# Changing a minibinder against a DUF4399 domain-containing protein

An arginine stands out on a loop of the target, a DUF4399 domain-containing protein, offering both hydrogen bonds and a positive charge. The site also includes a largely hydrophobic helical stretch and strands carrying charges of both signs. The binder has 70 residues, with two strands followed by two helices.

Target: MTYKIVSFFIIFGTAGLMLYGHTANSHFISHLTENHSHRAVEAEEPVPELIIRLEETEGGYLLHEETEHFRFTRDEAVTPGGHGHLYVNGEREARVYAFPYALGELDPGTEITLVLADHEHRILTTGGYDISSNATIK

Starting binder: VSDSDYYVFPLRDKDGKVVGPMNFPADDPFARRFGEFLEELNRREGDDPRVLRLIIRLHRAFNRLEDALN

Predicted complex (target, then binder):
């Protein structure tokens, strides 16, 4: 009984995700080719600060953040605010608006990078350097 | 877009420990239903760590698609 219920949930959920991706397929490739071209903006004082940390759980790794002078949110009325560009081994993973963020299982040596971005998807900089933080899976 | 527009549930392990919030755009009926589906799966089968890891993998896949589409 349990295996059949779990199997239906997995099959239905997977099929739904595939259909969602299929209906948007023509624009997906275009977005991938454009992600290497990032705009930047110098942060206003007080300069945002960011530190990330990893926690190991039964579900795998959990990404925690601490920020100052910046709020993770989709609410464009909140300034300074926006999201994080999450990279796993240098590859763009997601826009992250809430923490902690579940990463799941990751191999030792995996590099996690989070970079602050504003609501217009511009990378926040200070003194010409990205406001970012790194962590490595041990 | 505001944070109140998200369907959110805390993914829990067999001991009730939160192993991550799961977030889905609440104003997208498909995304909301998918989030509700994963919450039900966590409630019924969340004692199995393999199910927990599957739910996380599906959430990450959803986020990658959302990032690519927006």
């Amino acid at each position: 009984m349990t295996y059949k219920i779990v199997s239906f949930f997995i099959i239905f959920g997977t099929a739904g995700l595939m259909l969602y991706g299929h209906t948007a397929n023509s624009h997906f490739i275009s977005h991938l080719t454009e992600n290497h071209s990032h705009r930047a903006v110098e942060a206003e004082e007080p300069v945002p600060e960011l530190i990330i940390r990893l926690e190991e759980t039964e579900g795998g790794y959990l990404l925690h953040e601490e920020t100052e002078h910046f709020r993770f949110t989709r609410d464009e009325a909140v300034t300074p605010g926006g999201h994080g560009h999450l990279y796993v081994n240098g590859e763009r993973e997601a826009r992250v608006y809430a923490f902690p963020y579940a990463l799941g299982e990751l191999d030792p040596g995996t590099e996690i990078t989070l970079v602050l971005a504003d609501h217009e998807h511009r990378i926040l900089t200070t003194g010409g350097y990205d406001i970012s933080s790194n962590a490595t899976i041990k | 877009v505001s944070d109140s527009d998200y369907y959110v549930f805390p993914l829990r392990d067999k001991d009730g420990k939160v192993v991550g919030p799961m977030n889905f755009p609440a104003d997208d009926p498909f995304a909301r239903r998918f989030g509700e589906f994963l919450e039900e799966l966590n409630r019924r089968e969340g004692d199995d760590p393999r199910v927990l890891r599957l739910i996380i993998r599906l959430h990450r896949a959803f986020n990658r698609l959302e990032d690519a589409l927006n």

All structures and binding outcomes here are computer predictions rather than measurements. Each variant is compared with the baseline, the best design up to that point.

## R64Y and L69Q

Q: What is the net effect of R64Y and L69Q on binding?

A: Essentially none is predicted, so the baseline stays. On binder helix 2, Tyr64 still lies against target Glu93 but cannot form the salt bridge that Arg64 makes. Gln69 gives up the leucine's packing with target Ala24 and only grazes His27. Neither lost interaction appears essential.

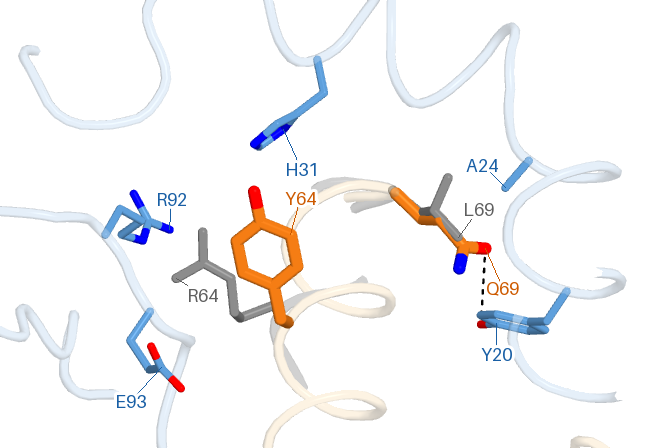
R64Y and L69Q, with old side chains gray, new ones orange and target residues, including Ala24 and Glu93, blue. Only one of the repeated predictions is pictured each time, with dashes for its possible hydrogen bonds; some don't hold up in repeat predictions, and the text doesn't count them.

## R53Y

Q: Does the R53Y variant outperform the baseline at binding?

A: No, it is predicted to underperform and is dropped. Arg53, on binder helix 2, rests against target Gly59 and forms a salt bridge with Glu105. With tyrosine, the binder cannot be placed reliably. Losing the charge pair is a plausible cause.

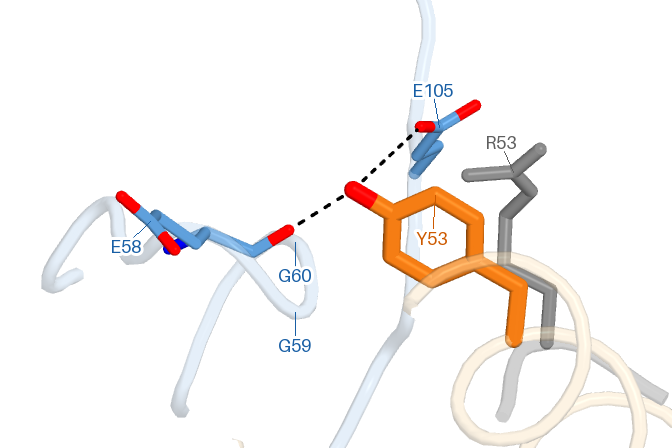
R53Y beside target Glu58, Gly59 and Glu105.

## E40Y

Q: Would one expect the E40Y variant to bind less well than the baseline?

A: No, comparable binding is expected, and the baseline stands. Glu40, on binder helix 1, has no consistent target partner, and its replacement only brushes target Tyr3. The binder shifts, gaining some packing and losing some, to no overall advantage.

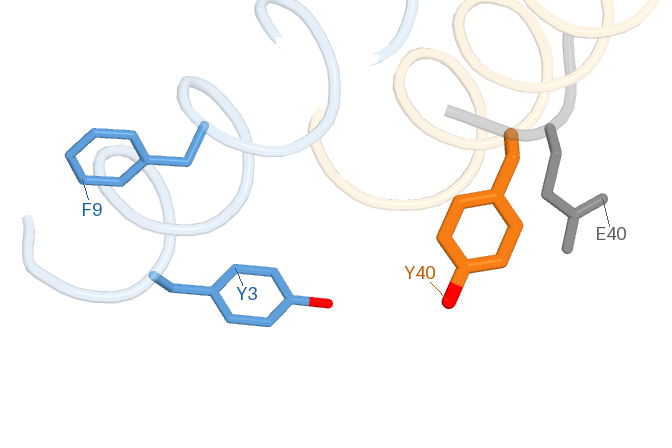
E40Y with target Tyr3 and Phe9.

## D67E

Q: For binding, is D67E an improvement or a regression?

A: Neither: it is modelled on par and is not kept. Like Asp67, the longer Glu67 on binder helix 2 forms salt bridges with target Arg92 and Arg95. The charge is conserved, and these flexible arginines seem to accommodate either length.

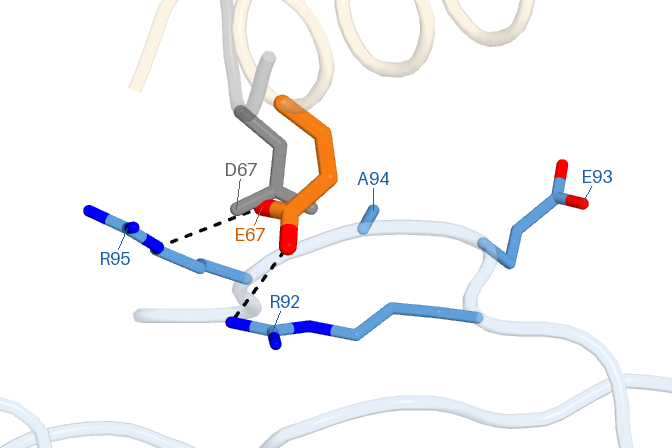
D67E beside target Arg92, Ala94 and Arg95.

## D3M and D67F

Q: What do D3M and D67F together do to binding?

A: No net effect is computed, and neither is kept. In the binder's opening loop, Met3 loses the aspartate's hydrogen bonds to target Thr73 and the Arg74 backbone. Binder Phe67 replaces salt bridges with packing across target His85 and Arg92 through Arg95. That broad contact may offset the lost polar interactions, though the two changes cannot be separated.

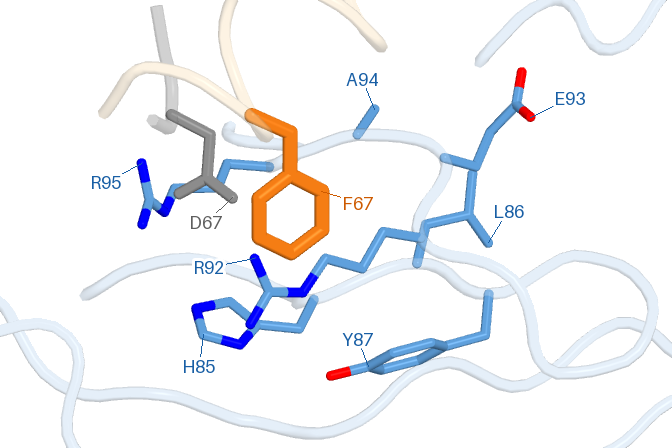
D67F with target His85, Arg92, Glu93, Ala94 and Arg95.

## N23E and A68R

Q: Does the variant with N23E and A68R outperform the baseline?

A: Yes, by a large predicted margin, and it becomes the baseline. On binder strand 2, Asn23 hardly reaches target Ala98, whereas Glu23 forms a salt bridge with the target's loop arginine, Arg74. On helix 2, Arg68 loses the alanine's contacts with target Phe28 and His31 and finds no stable partner.

The binder also shifts, bringing its Asp28, Phe30 and Arg33 against target His22, Gly21 and Met18, respectively. The new salt bridge is an attractive explanation, but either change could contribute to this repositioning.

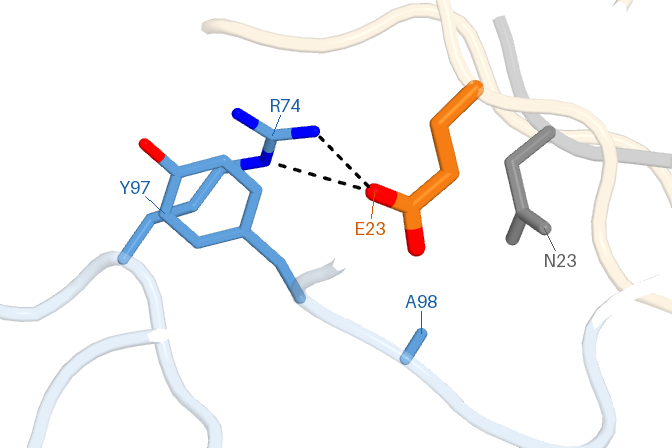
N23E with target Arg74, Tyr97 and Ala98.

## E23K

Q: Should one anticipate weaker binding from E23K?

A: Yes, much weaker binding is predicted, so Glu23 stays. Binder Lys23 rests on target Ala98 and cannot pair with the similarly charged Arg74. The binder moves, and its Asp28 loses the hydrogen bond to target His22. This supports a preference for negative charge at position 23, although reversing a charge is harsher than removing it.

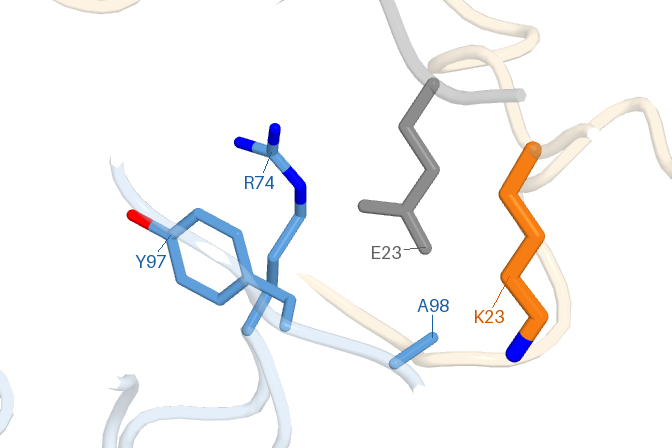
E23K with target Arg74, Tyr97 and Ala98.

## F30L and N70F

Q: Is the variant with F30L and N70F an improvement or a regression?

A: A predicted regression, and it is set aside. Phe30, on binder helix 1, covers target Gly21 and His22, while the smaller leucine only skims Leu17 in a shifted complex. Binder residue 70 keeps its backbone hydrogen bond to target Arg95 with either side chain. Losing the ring at position 30 therefore seems the likelier cause, though it is not tested alone.

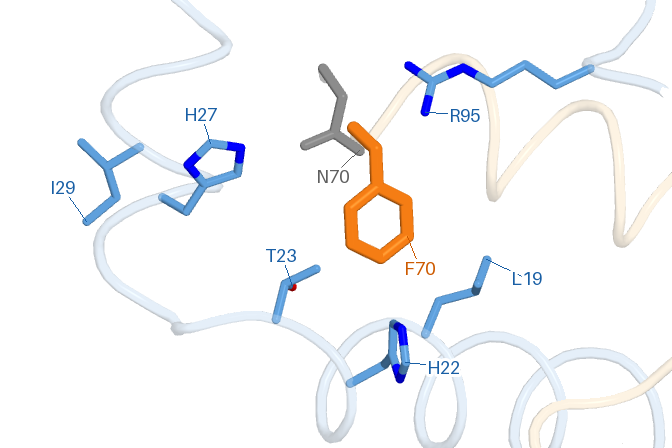
N70F with target His22, Thr23, His27 and Arg95.

## F37L

Q: What is the net effect of F37L on binding?

A: A net loss is predicted, and the baseline holds. Phe37, on binder helix 1, nestles against target Ile11, Thr14 and Met18. Leucine makes only glancing contact with target Phe9, and binder Phe30 and Phe34 lose some packing too. Hydrophobicity alone seems insufficient here, perhaps because the broad ring better spans successive turns of the target helix.

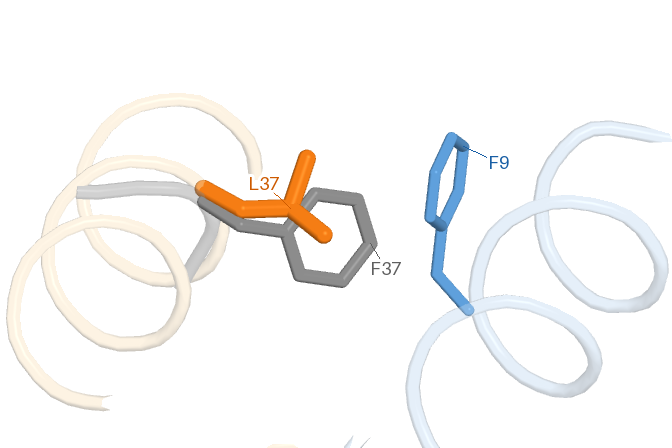
F37L near target Phe9, with the old binder overlaid on the new pose.

## F62G and E66T

Q: Does the variant with F62G and E66T bind better than the baseline?

A: No, it falls far behind in the prediction and is discarded. On binder helix 2, Phe62 sits against target Leu19 and His22, and Glu66 hydrogen bonds to that histidine. Their replacements scarcely reach target Tyr20 as the binder shifts. Glycine removes the ring and may loosen the helix, while threonine has less reach than glutamate, so both could contribute.

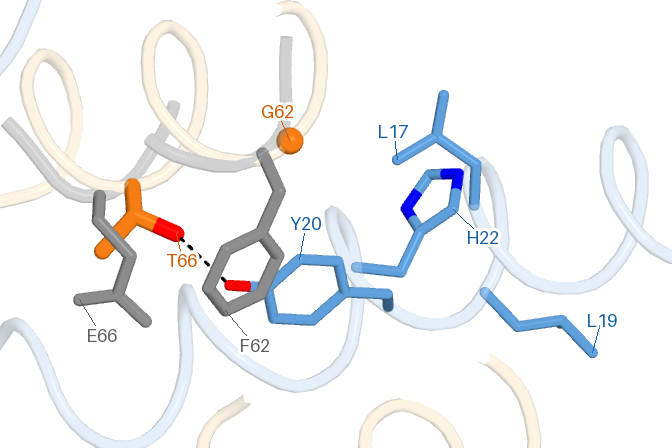
F62G and E66T with target Leu19, Tyr20 and His22.

## K14F and I56T

Q: Would one expect K14F with I56T to weaken binding?

A: Yes, far weaker binding is expected, and neither is kept. Lys14, in a binder loop, pairs with target Glu58, while Ile56 on helix 2 fits against target Gly59, Ala102 and Gly104. The variant has no dependable bound arrangement. The missing charge, the smaller and more polar threonine, or both could be responsible.

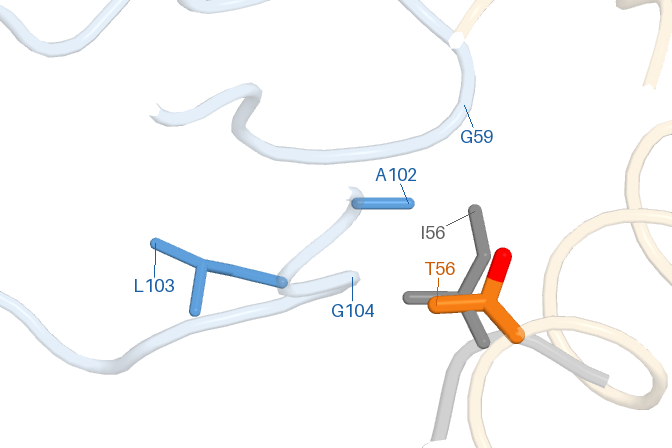
I56T with target Gly59, Ala102, Leu103 and Gly104.

## F62R

Q: In terms of binding, is F62R a step forward or back?

A: A step back, as modelled, so Phe62 remains. Binder Arg62 loses the ring's packing with target Leu19 and His22 and makes no lasting contact of its own. The binder shifts, and its Asp28, Phe30 and Arg33 lose contacts with the target helix. This single change suggests that position 62 needs nonpolar bulk, which neither arginine nor glycine supplies.

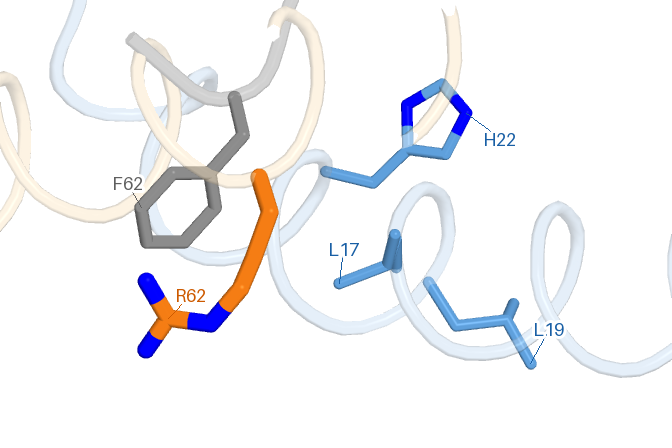
F62R with target Leu17, Leu19 and His22.

## L58P

Q: How does L58P affect binding overall?

A: A large loss is computed, and the change is rejected. Leu58, within binder helix 2, touches target Ala15, and with proline no trustworthy complex emerges. Proline lacks the backbone hydrogen needed for helical hydrogen bonding, so it may distort a helix that carries much of the interface.

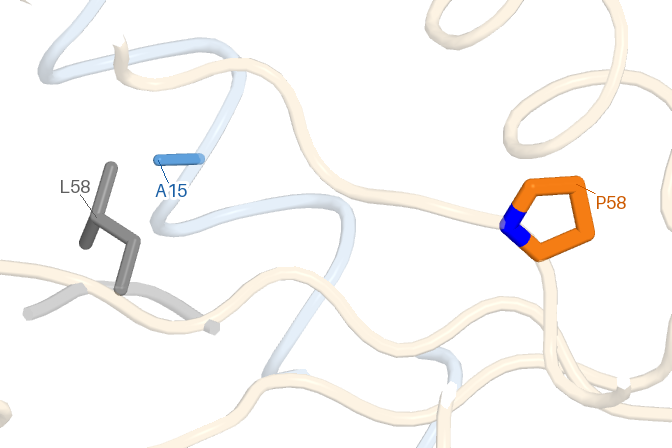
L58P near target Ala15, with the variant overlaid on the earlier design's pose.

## V19L

Q: Does V19L outperform the baseline at binding?

A: Yes, it is predicted to outperform, and it joins N23E and A68R in the baseline. On binder strand 2, Val19 touches target Thr57. Leucine keeps that contact and also reaches target Leu62. The longer side chain probably fills this patch better, even though binder Pro21 and Leu69 lose packing elsewhere.

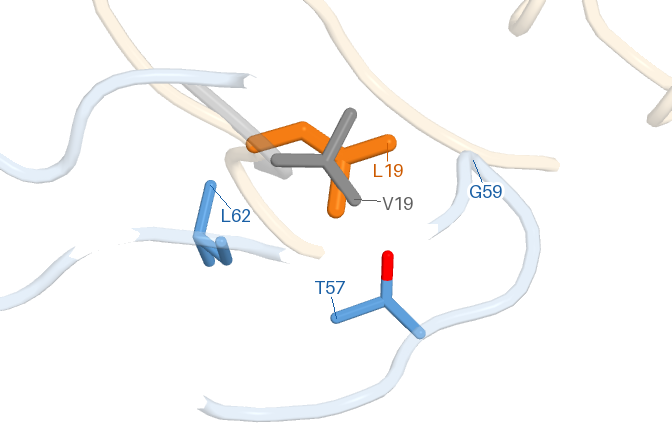
V19L with target Thr57, Gly59 and Leu62.

## P10L and N63D

Q: Would one anticipate poorer binding with P10L and N63D?

A: Yes, much poorer binding is predicted, and the baseline is unchanged. Pro10, on binder strand 1, has no regular target contact, while Asn63 on helix 2 hydrogen bonds to target Tyr101. The variant's placement is uncertain. Position 10 could act through the fold and position 63 through the interface, but this pair cannot distinguish them.

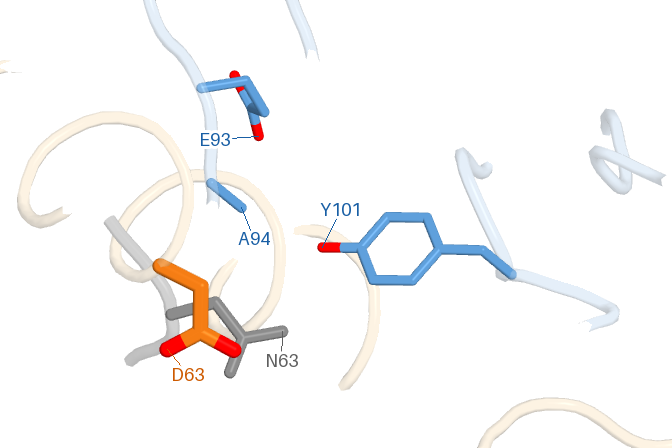
N63D near target Glu93, Ala94 and Tyr101, with the variant overlaid on the earlier design's pose.

## L19V and R53Y

Q: Are L19V and R53Y together an improvement or a regression?

A: A large predicted regression, so neither is adopted. Binder Val19 keeps target Leu62 but loses Thr57. Binder Tyr53 preserves a hydrogen bond to the target Glu58 backbone, but only hydrogen bonds to Glu105 where arginine forms a salt bridge. The result agrees with the earlier single changes, which favor leucine at 19 and arginine at 53.

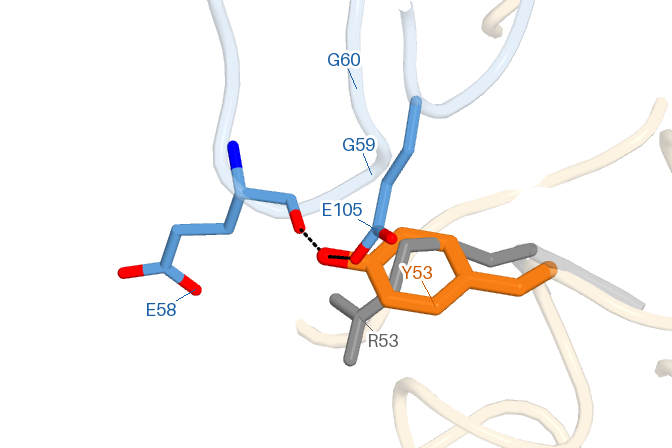
R53Y with target Glu58, Gly59, Gly60 and Glu105.

## N63D

Q: What is the net effect of N63D alone?

A: A large loss in predicted binding, so Asn63 stays. The binder's asparagine hydrogen bonds to target Tyr101, whereas the aspartate variant cannot be positioned with confidence. Aspartate is similar in size, but its charged side chain cannot donate a hydrogen bond and might sit poorly near target Glu93 in the baseline arrangement. The loss does not require P10L.

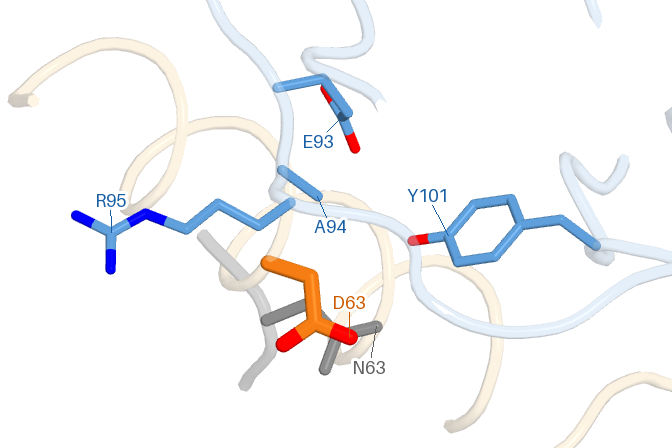
N63D near target Glu93, Arg95 and Tyr101, with the variant overlaid on the earlier design's pose.

## F37L and N63D

Q: Does the variant combining F37L and N63D outperform the baseline?

A: No, they are predicted to perform alike, and the baseline is retained. The binder shifts, and its Leu37 meets target Phe9 instead of Ile11, Thr14 and Met18. Binder Asp63 keeps the hydrogen bond to target Tyr101 and also packs against it.

Each change is unfavorable alone, so their effects do not simply add. The different placement may accommodate aspartate, but the contacts do not fully explain the recovery.

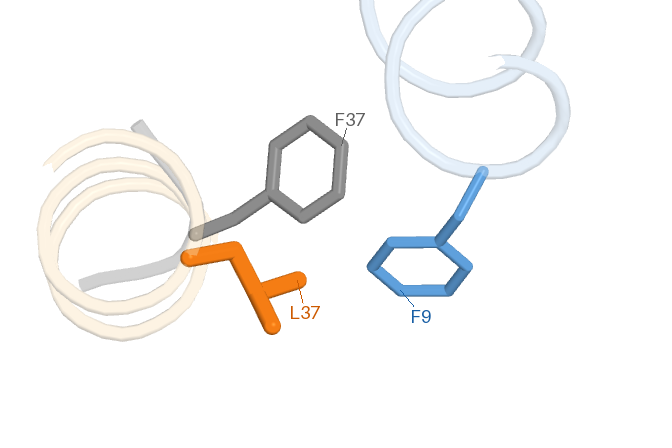
F37L near target Phe9, with the old binder overlaid on the new pose.

## The final design: V19L, N23E and A68R

The best design overall carries V19L, N23E and A68R. Its interface is confidently modelled, and it is predicted to bind far better than the start.

Final binder: VSDSDYYVFPLRDKDGKVLGPMEFPADDPFARRFGEFLEELNRREGDDPRVLRLIIRLHRAFNRLEDRLN

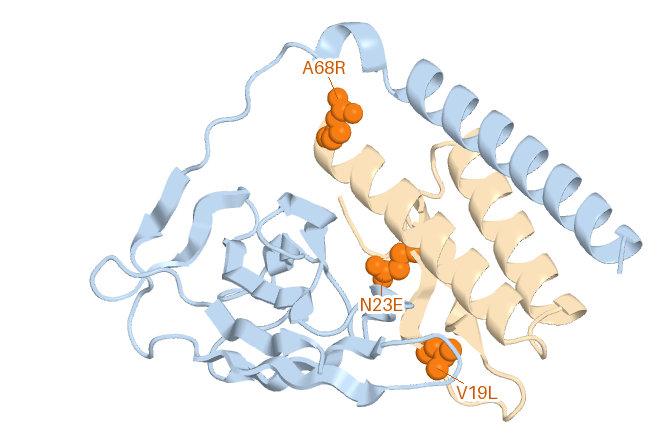
The whole final complex, with the target pale blue, the binder pale orange and the V19L, N23E and A68R side chains as orange spheres.

## What this target wants from a binder

Along the target helix, the predictions favor aromatic rings: binder Phe37 against target Ile11, Thr14 and Met18, binder Phe62 against target Leu19 and His22, and, less certainly, binder Phe30 against target Gly21 and His22. At binder position 19, they favor a leucine that reaches both target Thr57 and Leu62.

Among polar contacts, they favor an acid at binder position 23 facing target Arg74, arginine at 53 facing target Glu105, and neutral asparagine at 63 facing target Tyr101. Binder Lys14 and Ile56 look worth keeping, although they are tested only together. Binder positions 3, 40, 64, 67 and 69 tolerate the changes tried on the starting design, without benefit.

The predictions argue against positive charge at binder positions 23 or 62, tyrosine at 53, proline within helix 2, and shrinking the interface rings. Leucine at 37 and aspartate at 63 are each best avoided: together they only match the baseline, a reminder that a side chain's value can depend on how the whole binder sits.